# Building a Binder Against a Deinococcus PspA-Family Protein

The most distinctive feature of this site is a lysine near the start of the target's first helix. A second lysine follows further along the same face, and between them the surface is mostly small and polar, with threonine and serine. A helix from the far end of the chain lies alongside, adding an aspartate, a glutamine and a short greasy stretch. The target is a phage shock protein A (PspA) family protein from Deinococcus, and the binder is a small helical protein.

Target sequence: MATTERMTVTKALSELKLLDKRITKLVDDTTFVTHAIGSDPPREARSLAEFGARSKANYQGARDLMRRRAAIKAAVVQSNAGTTLEVAGRTYVVAEAIERKASVAYENRLITRLRTDLARARQEVERENERAKSRLDSQAQALLGKENARGAEYEALYKSFMDRNAPKLVDPLDAQQEVETLERDVDDFLAEVDQALSVSNALTQIDVQY
Starting binder sequence: SKFAEFFDFITDVFKELLENPKGRQFYKENPDEFKENFLAIFDMYADEYFDEDDAEEAAEFAEDLLESFLAEL

The two target lysines are K11 and K17. In the starting model, binder residues E36 and D47 formed salt bridges with them, one each. Helix 1 of the binder ran along the target's late helix: F9 sat against D194 and Q195, E16 hydrogen-bonded to Q195, and L17 covered V199, A202 and L203. On helix 3, N37 hydrogen-bonded to T8. Both the structures and the changes in binding described here were computed by a model; nothing was measured in the lab.

## 1. F26->Y

The first candidate carried the mutation F26->Y, on helix 2 of the binder. The predicted effect was positive, and this became the best design so far. F26 had rested against the target's T8. Y26 instead lay against Q205 and hydrogen-bonded to it. Tyrosine keeps the aromatic ring and adds a polar hydroxyl, which probably suited the polar side chain of Q205. Nearby, the binder's Y27 also picked up a hydrogen bond to the backbone of A202.

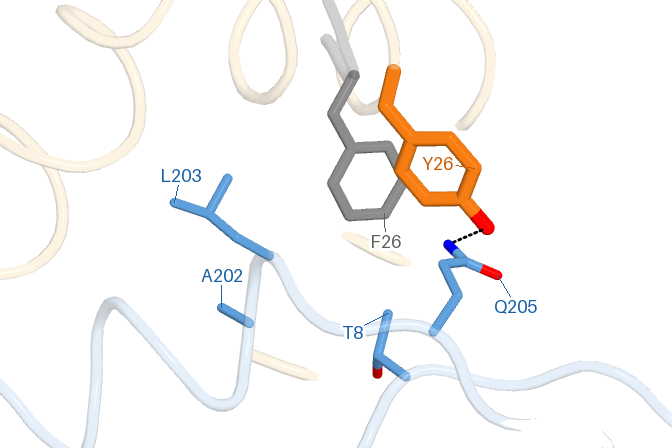
Close-up of F26->Y, with the old side chain in gray, the new one in orange and the target's T8, A202, L203 and Q205 in blue. In every panel, a dashed line is a polar contact in that particular model; a bond that most other predictions lack is treated as absent in the text.

## 2. E16->D and Y27->F

This candidate combined E16->D on helix 1 with Y27->F on helix 2. The predicted effect was strongly negative, so neither mutation was kept. D16 still hydrogen-bonded to the target's Q195 but no longer reached V199, as might be expected of a side chain one carbon shorter. F27 lacked the hydroxyl, and the hydrogen bond to the backbone of A202 went with it. Either loss could have hurt, and the pair doesn't say which mattered more.

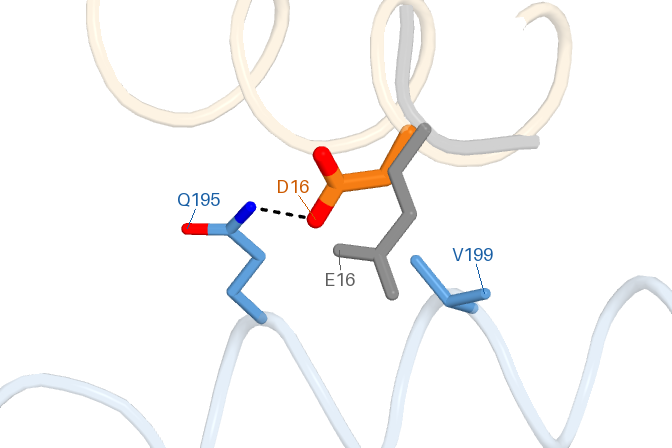
Close-up of E16->D, with the target's Q195 and V199 drawn.

## 3. E16->R and I41->K

Here E16->R on helix 1 was joined by I41->K on helix 3. Again the predicted effect was strongly negative, and the best design so far stayed as it was. R16 kept its contact with V199 and found a new salt bridge with the target's E192, but the hydrogen bond to Q195 was gone. K41 hydrogen-bonded to S198, whereas I41 had nestled against T10 and S198. A likely factor is the swap of a greasy side chain for a charged one at position 41, though the two mutations were not separated.

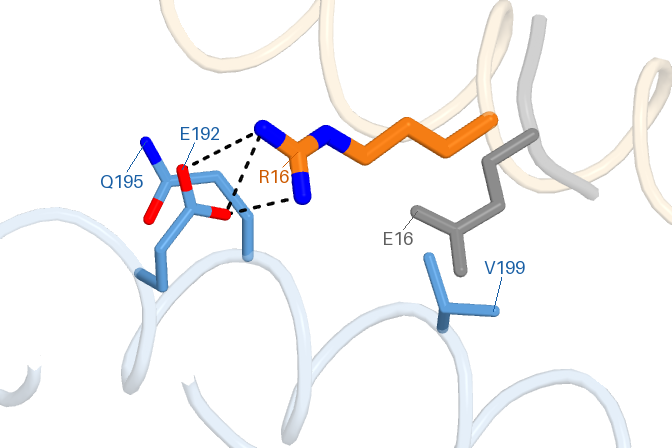
Close-up of E16->R, with the target's E192, Q195 and V199 drawn.

## 4. M44->N

The next candidate changed one residue on helix 3, M44->N. Its predicted effect was negative, and it was set aside. M44 had covered T10 and L13 on the target's first helix. N44 only grazed that surface, including S14 and K17, without settling against any of it. Asparagine is shorter and polar, so the loss of greasy cover probably counted against it.

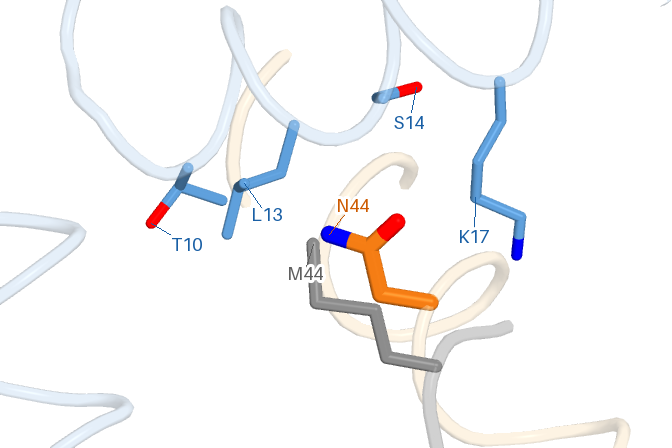
Close-up of M44->N, with the target's T10, L13, S14 and K17 drawn.

## 5. Y45->E

Y45->E, one position along the same helix, came next. The mutation had a negative predicted effect and was not carried forward. Y45 had lain against the target's D194, while E45 made no lasting contact with the target. Replacing an aromatic ring with a negative charge beside an aspartate invites repulsion, which is the simplest reading. A salt bridge between the binder's D47 and K17 appeared in this model, evidently without making up the difference.

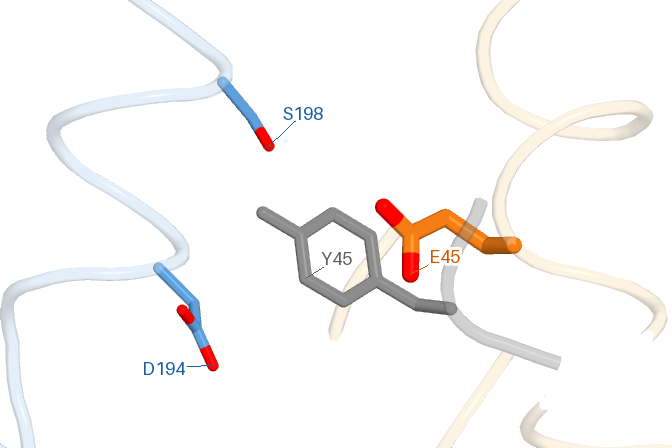
Close-up of Y45->E, with the target's D194 and S198 drawn.

## 6. Y26->M and D53->E

This candidate replaced the recently gained tyrosine, Y26->M, and added D53->E on helix 4. The predicted effect was negative, so Y26 and D53 both stayed. M26 gave up the contact and hydrogen bond with Q205 and leaned on L203 instead. Position 53 was away from the target before and after. The change at 26 is therefore the likelier cause, perhaps because methionine has neither the ring nor the hydroxyl.

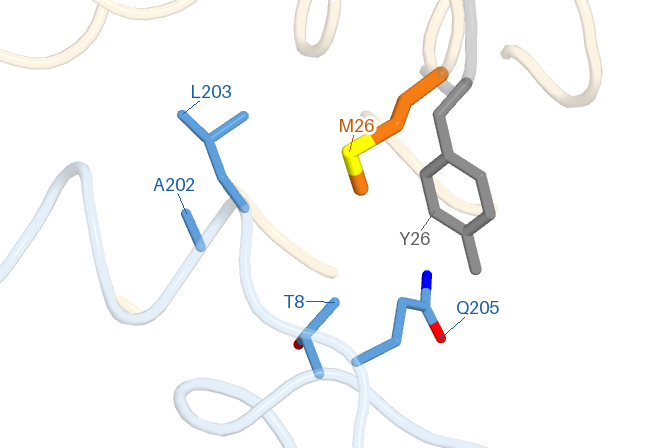
Close-up of Y26->M, with the target's T8, A202, L203 and Q205 drawn.

## 7. K22->Q

K22->Q altered a residue on helix 2 of the binder. The predicted effect was neutral, and the best design so far remained in place. Neither K22 nor Q22 held on to the target, which fits the flat result. The hydrogen bond between Y26 and Q205 did vanish from this model, a hint that this one bond was not decisive.

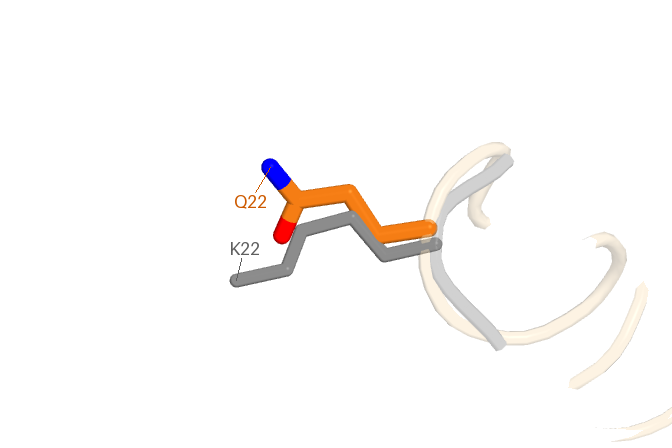
Close-up of K22->Q, with no target residue close enough to be drawn.

## 8. V13->I and A40->N

Two mutations were tried together, V13->I on helix 1 and A40->N on helix 3. Taken as a pair, they had essentially no predicted effect, and neither was kept. I13 sat against Q195 and S198 just as V13 had, unsurprising for two similar greasy side chains. N40 gained a hydrogen bond to S14, where A40 had only skimmed the target. The contacts don't explain why that addition brought no predicted benefit.

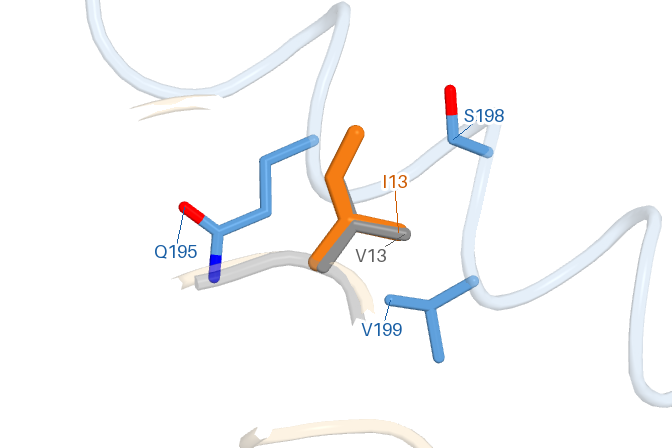
Close-up of V13->I, with the target's Q195, S198 and V199 drawn.

## 9. F9->Y

The mutation F9->Y added a hydroxyl to the phenylalanine near the start of helix 1. The predicted effect was strongly negative, and F9 was retained. F9 had rested against D194 and Q195. With Y9, the model could not place the binder reliably, so there are no trustworthy new contacts to compare. The ring was preserved, so the added polar group is the natural suspect, but the contacts cannot show how it did harm.

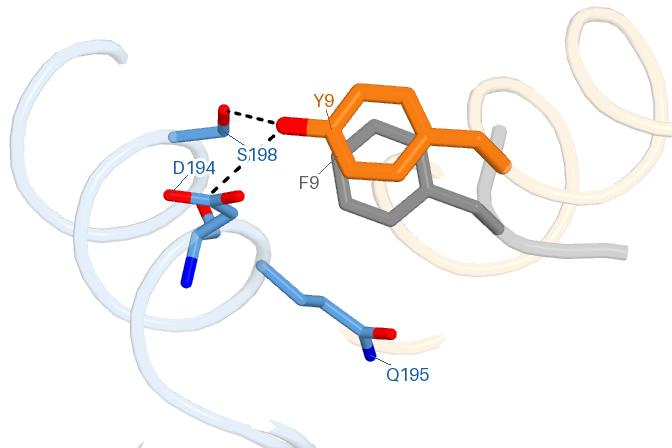
Close-up of F9->Y, with the target's D194, Q195 and S198 drawn.

## 10. L17->I and M44->N

This candidate paired L17->I on helix 1 with M44->N, the helix 3 mutation already seen alone. The predicted effect was positive, and both mutations were carried forward in a new best design so far. I17 touched V199 and A202, where L17 had touched A202 and L203. N44 now hydrogen-bonded to K17, which it had not done in the earlier candidate. Elsewhere, the binder's E33 gained a hydrogen bond to T8. Since M44->N alone had been negative on the same background, L17->I evidently mattered to the pair; whether it would help by itself was not tested.

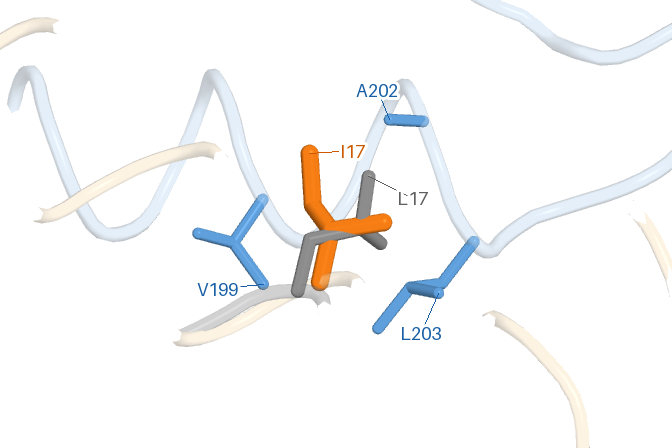
Close-up of L17->I, with the target's V199, A202 and L203 drawn.

## 11. E16->Q and E33->D

E16->Q on helix 1 and E33->D on helix 3 were introduced together. The predicted effect was strongly negative, and both glutamates stayed. Q16 remained against V199 but lost the hydrogen bond to Q195. E33 had hydrogen-bonded to T8 and lain along K11; D33 did neither. The shorter reach of aspartate probably explains the loss at 33, though the share owed to each mutation is unknown.

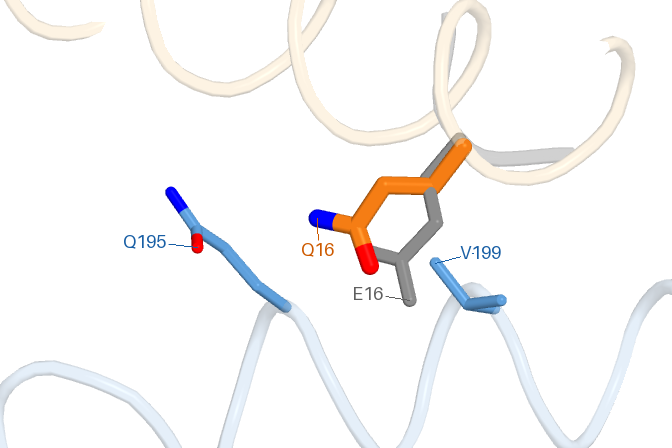
Close-up of E16->Q, with the target's Q195 and V199 drawn.

## 12. Y26->T and N37->Q

Next came Y26->T on helix 2 with N37->Q on helix 3. This pair, too, had a strongly negative predicted effect and was dropped. T26 lost the contacts that Y26 had made with T8 and Q205. Q37 kept the hydrogen bond to T8 and touched both T8 and T10. With contacts at 37 largely preserved, the loss of the large aromatic side chain at 26 looks the likelier culprit, but the pair leaves room for doubt.

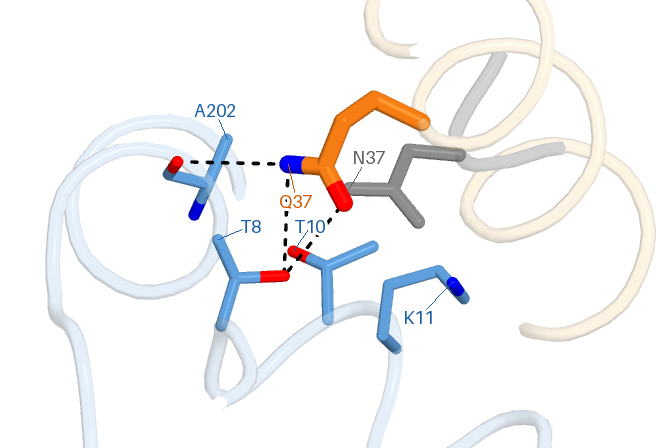
Close-up of N37->Q, with the target's T8, T10, K11 and A202 drawn.

## 13. K22->Q and Y26->M

K22->Q and Y26->M, both on helix 2, had each appeared before and were now combined. The predicted effect was strongly negative, and neither was adopted. Q22 hydrogen-bonded to the backbone of L203, and M26 moved against L203, leaving T8 and Q205. K22->Q had been neutral alone on the earlier background, so suspicion falls on the loss of the aromatic ring at 26.

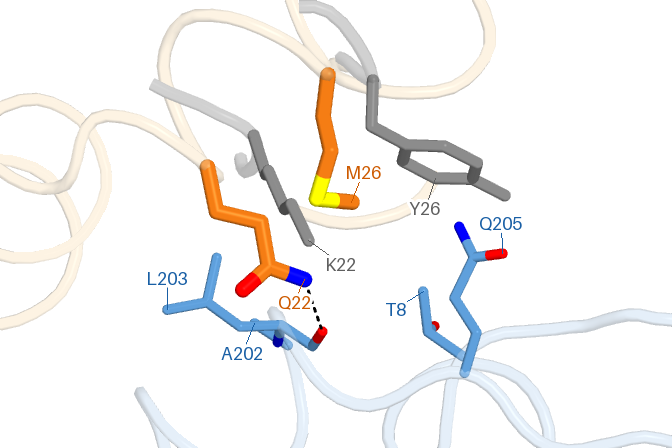
Close-up of Y26->M and K22->Q, with the target's T8, A202, L203 and Q205 drawn.

## 14. E33->D and A40->L

This candidate joined E33->D with A40->L, both on helix 3. It had a strongly negative predicted effect, and the best design so far was unchanged. D33 again lost touch with T8 and K11. L40 settled against T10, K11 and S14, well beyond the glancing contact of A40. That extra greasy contact did not rescue the candidate, perhaps because the surface it met is largely polar.

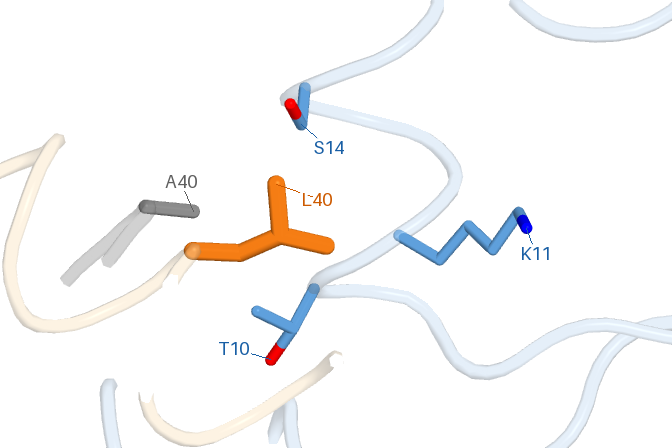
Close-up of A40->L, with the target's T10, K11 and S14 drawn.

## 15. N30->D and A40->L

The last candidate paired N30->D, in a loop, with A40->L. The predicted effect was strongly negative, and neither mutation was taken up. Position 30 made no lasting contact with the target in either form. L40 lay against K11, while I17 lost A202, Y26 lost Q205 and Y27 lost its hydrogen bond to the backbone of A202. The larger leucine may have disturbed the fit elsewhere, but N30->D cannot be excluded.

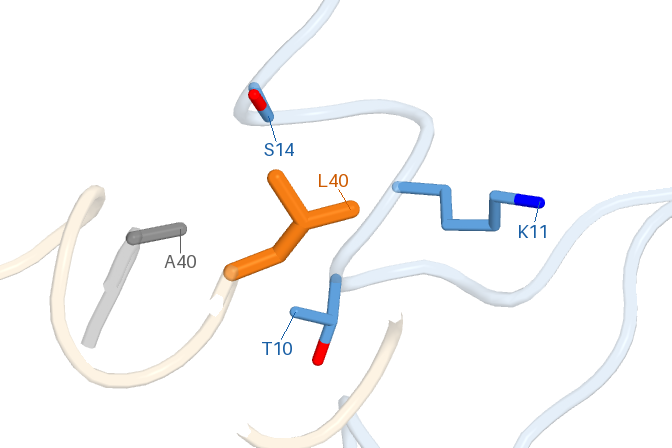
Close-up of A40->L, with the target's T10, K11 and S14 drawn.

## The best design overall

The best design came from the tenth trial and carried F26->Y, L17->I and M44->N. Compared with the starting binder, its predicted improvement was large, and the model placed it with confidence.

Best binder sequence: SKFAEFFDFITDVFKEILENPKGRQYYKENPDEFKENFLAIFDNYADEYFDEDDAEEAAEFAEDLLESFLAEL

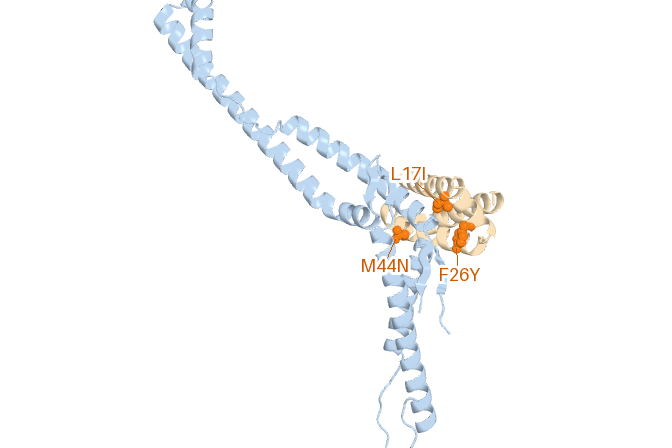
The whole complex, with the target in pale blue, the binder in pale orange and the side chains that differ from the start as orange spheres.

## What this target wants from a binder

Against the target's late helix, the predictions favored F9 beside D194 and Q195, and a tyrosine there fared very poorly. Position 13 wanted a modest greasy side chain; valine and isoleucine looked interchangeable, though isoleucine was tried only with A40->N. Glutamate at 16 both bonded to Q195 and covered V199. Aspartate, arginine and glutamine each lost part of that, always alongside a second mutation.

Near T8 and Q205, position 26 favored tyrosine over phenylalanine. Methionine and threonine did worse, though only in pairs. Y27 is worth keeping for its bond to the backbone of A202, with the same caution.

Facing K11, glutamates at 33 and 36 fit the charge. Shortening 33 to aspartate accompanied large predicted losses, while E36 was never varied. N37 bonded to T8, and no replacement for it was tested alone. I41 supplied greasy contact, and lysine there failed in a pair. Position 40 seemed best left small, since leucine appeared only in strongly negative candidates.

Asparagine at 44 was favored together with isoleucine at 17, not with leucine there. Finally, the predictions disfavored acid at 45, beside D194, where tyrosine served better. E48 also sits near D194 with the same charge, an untested spot that may merit attention.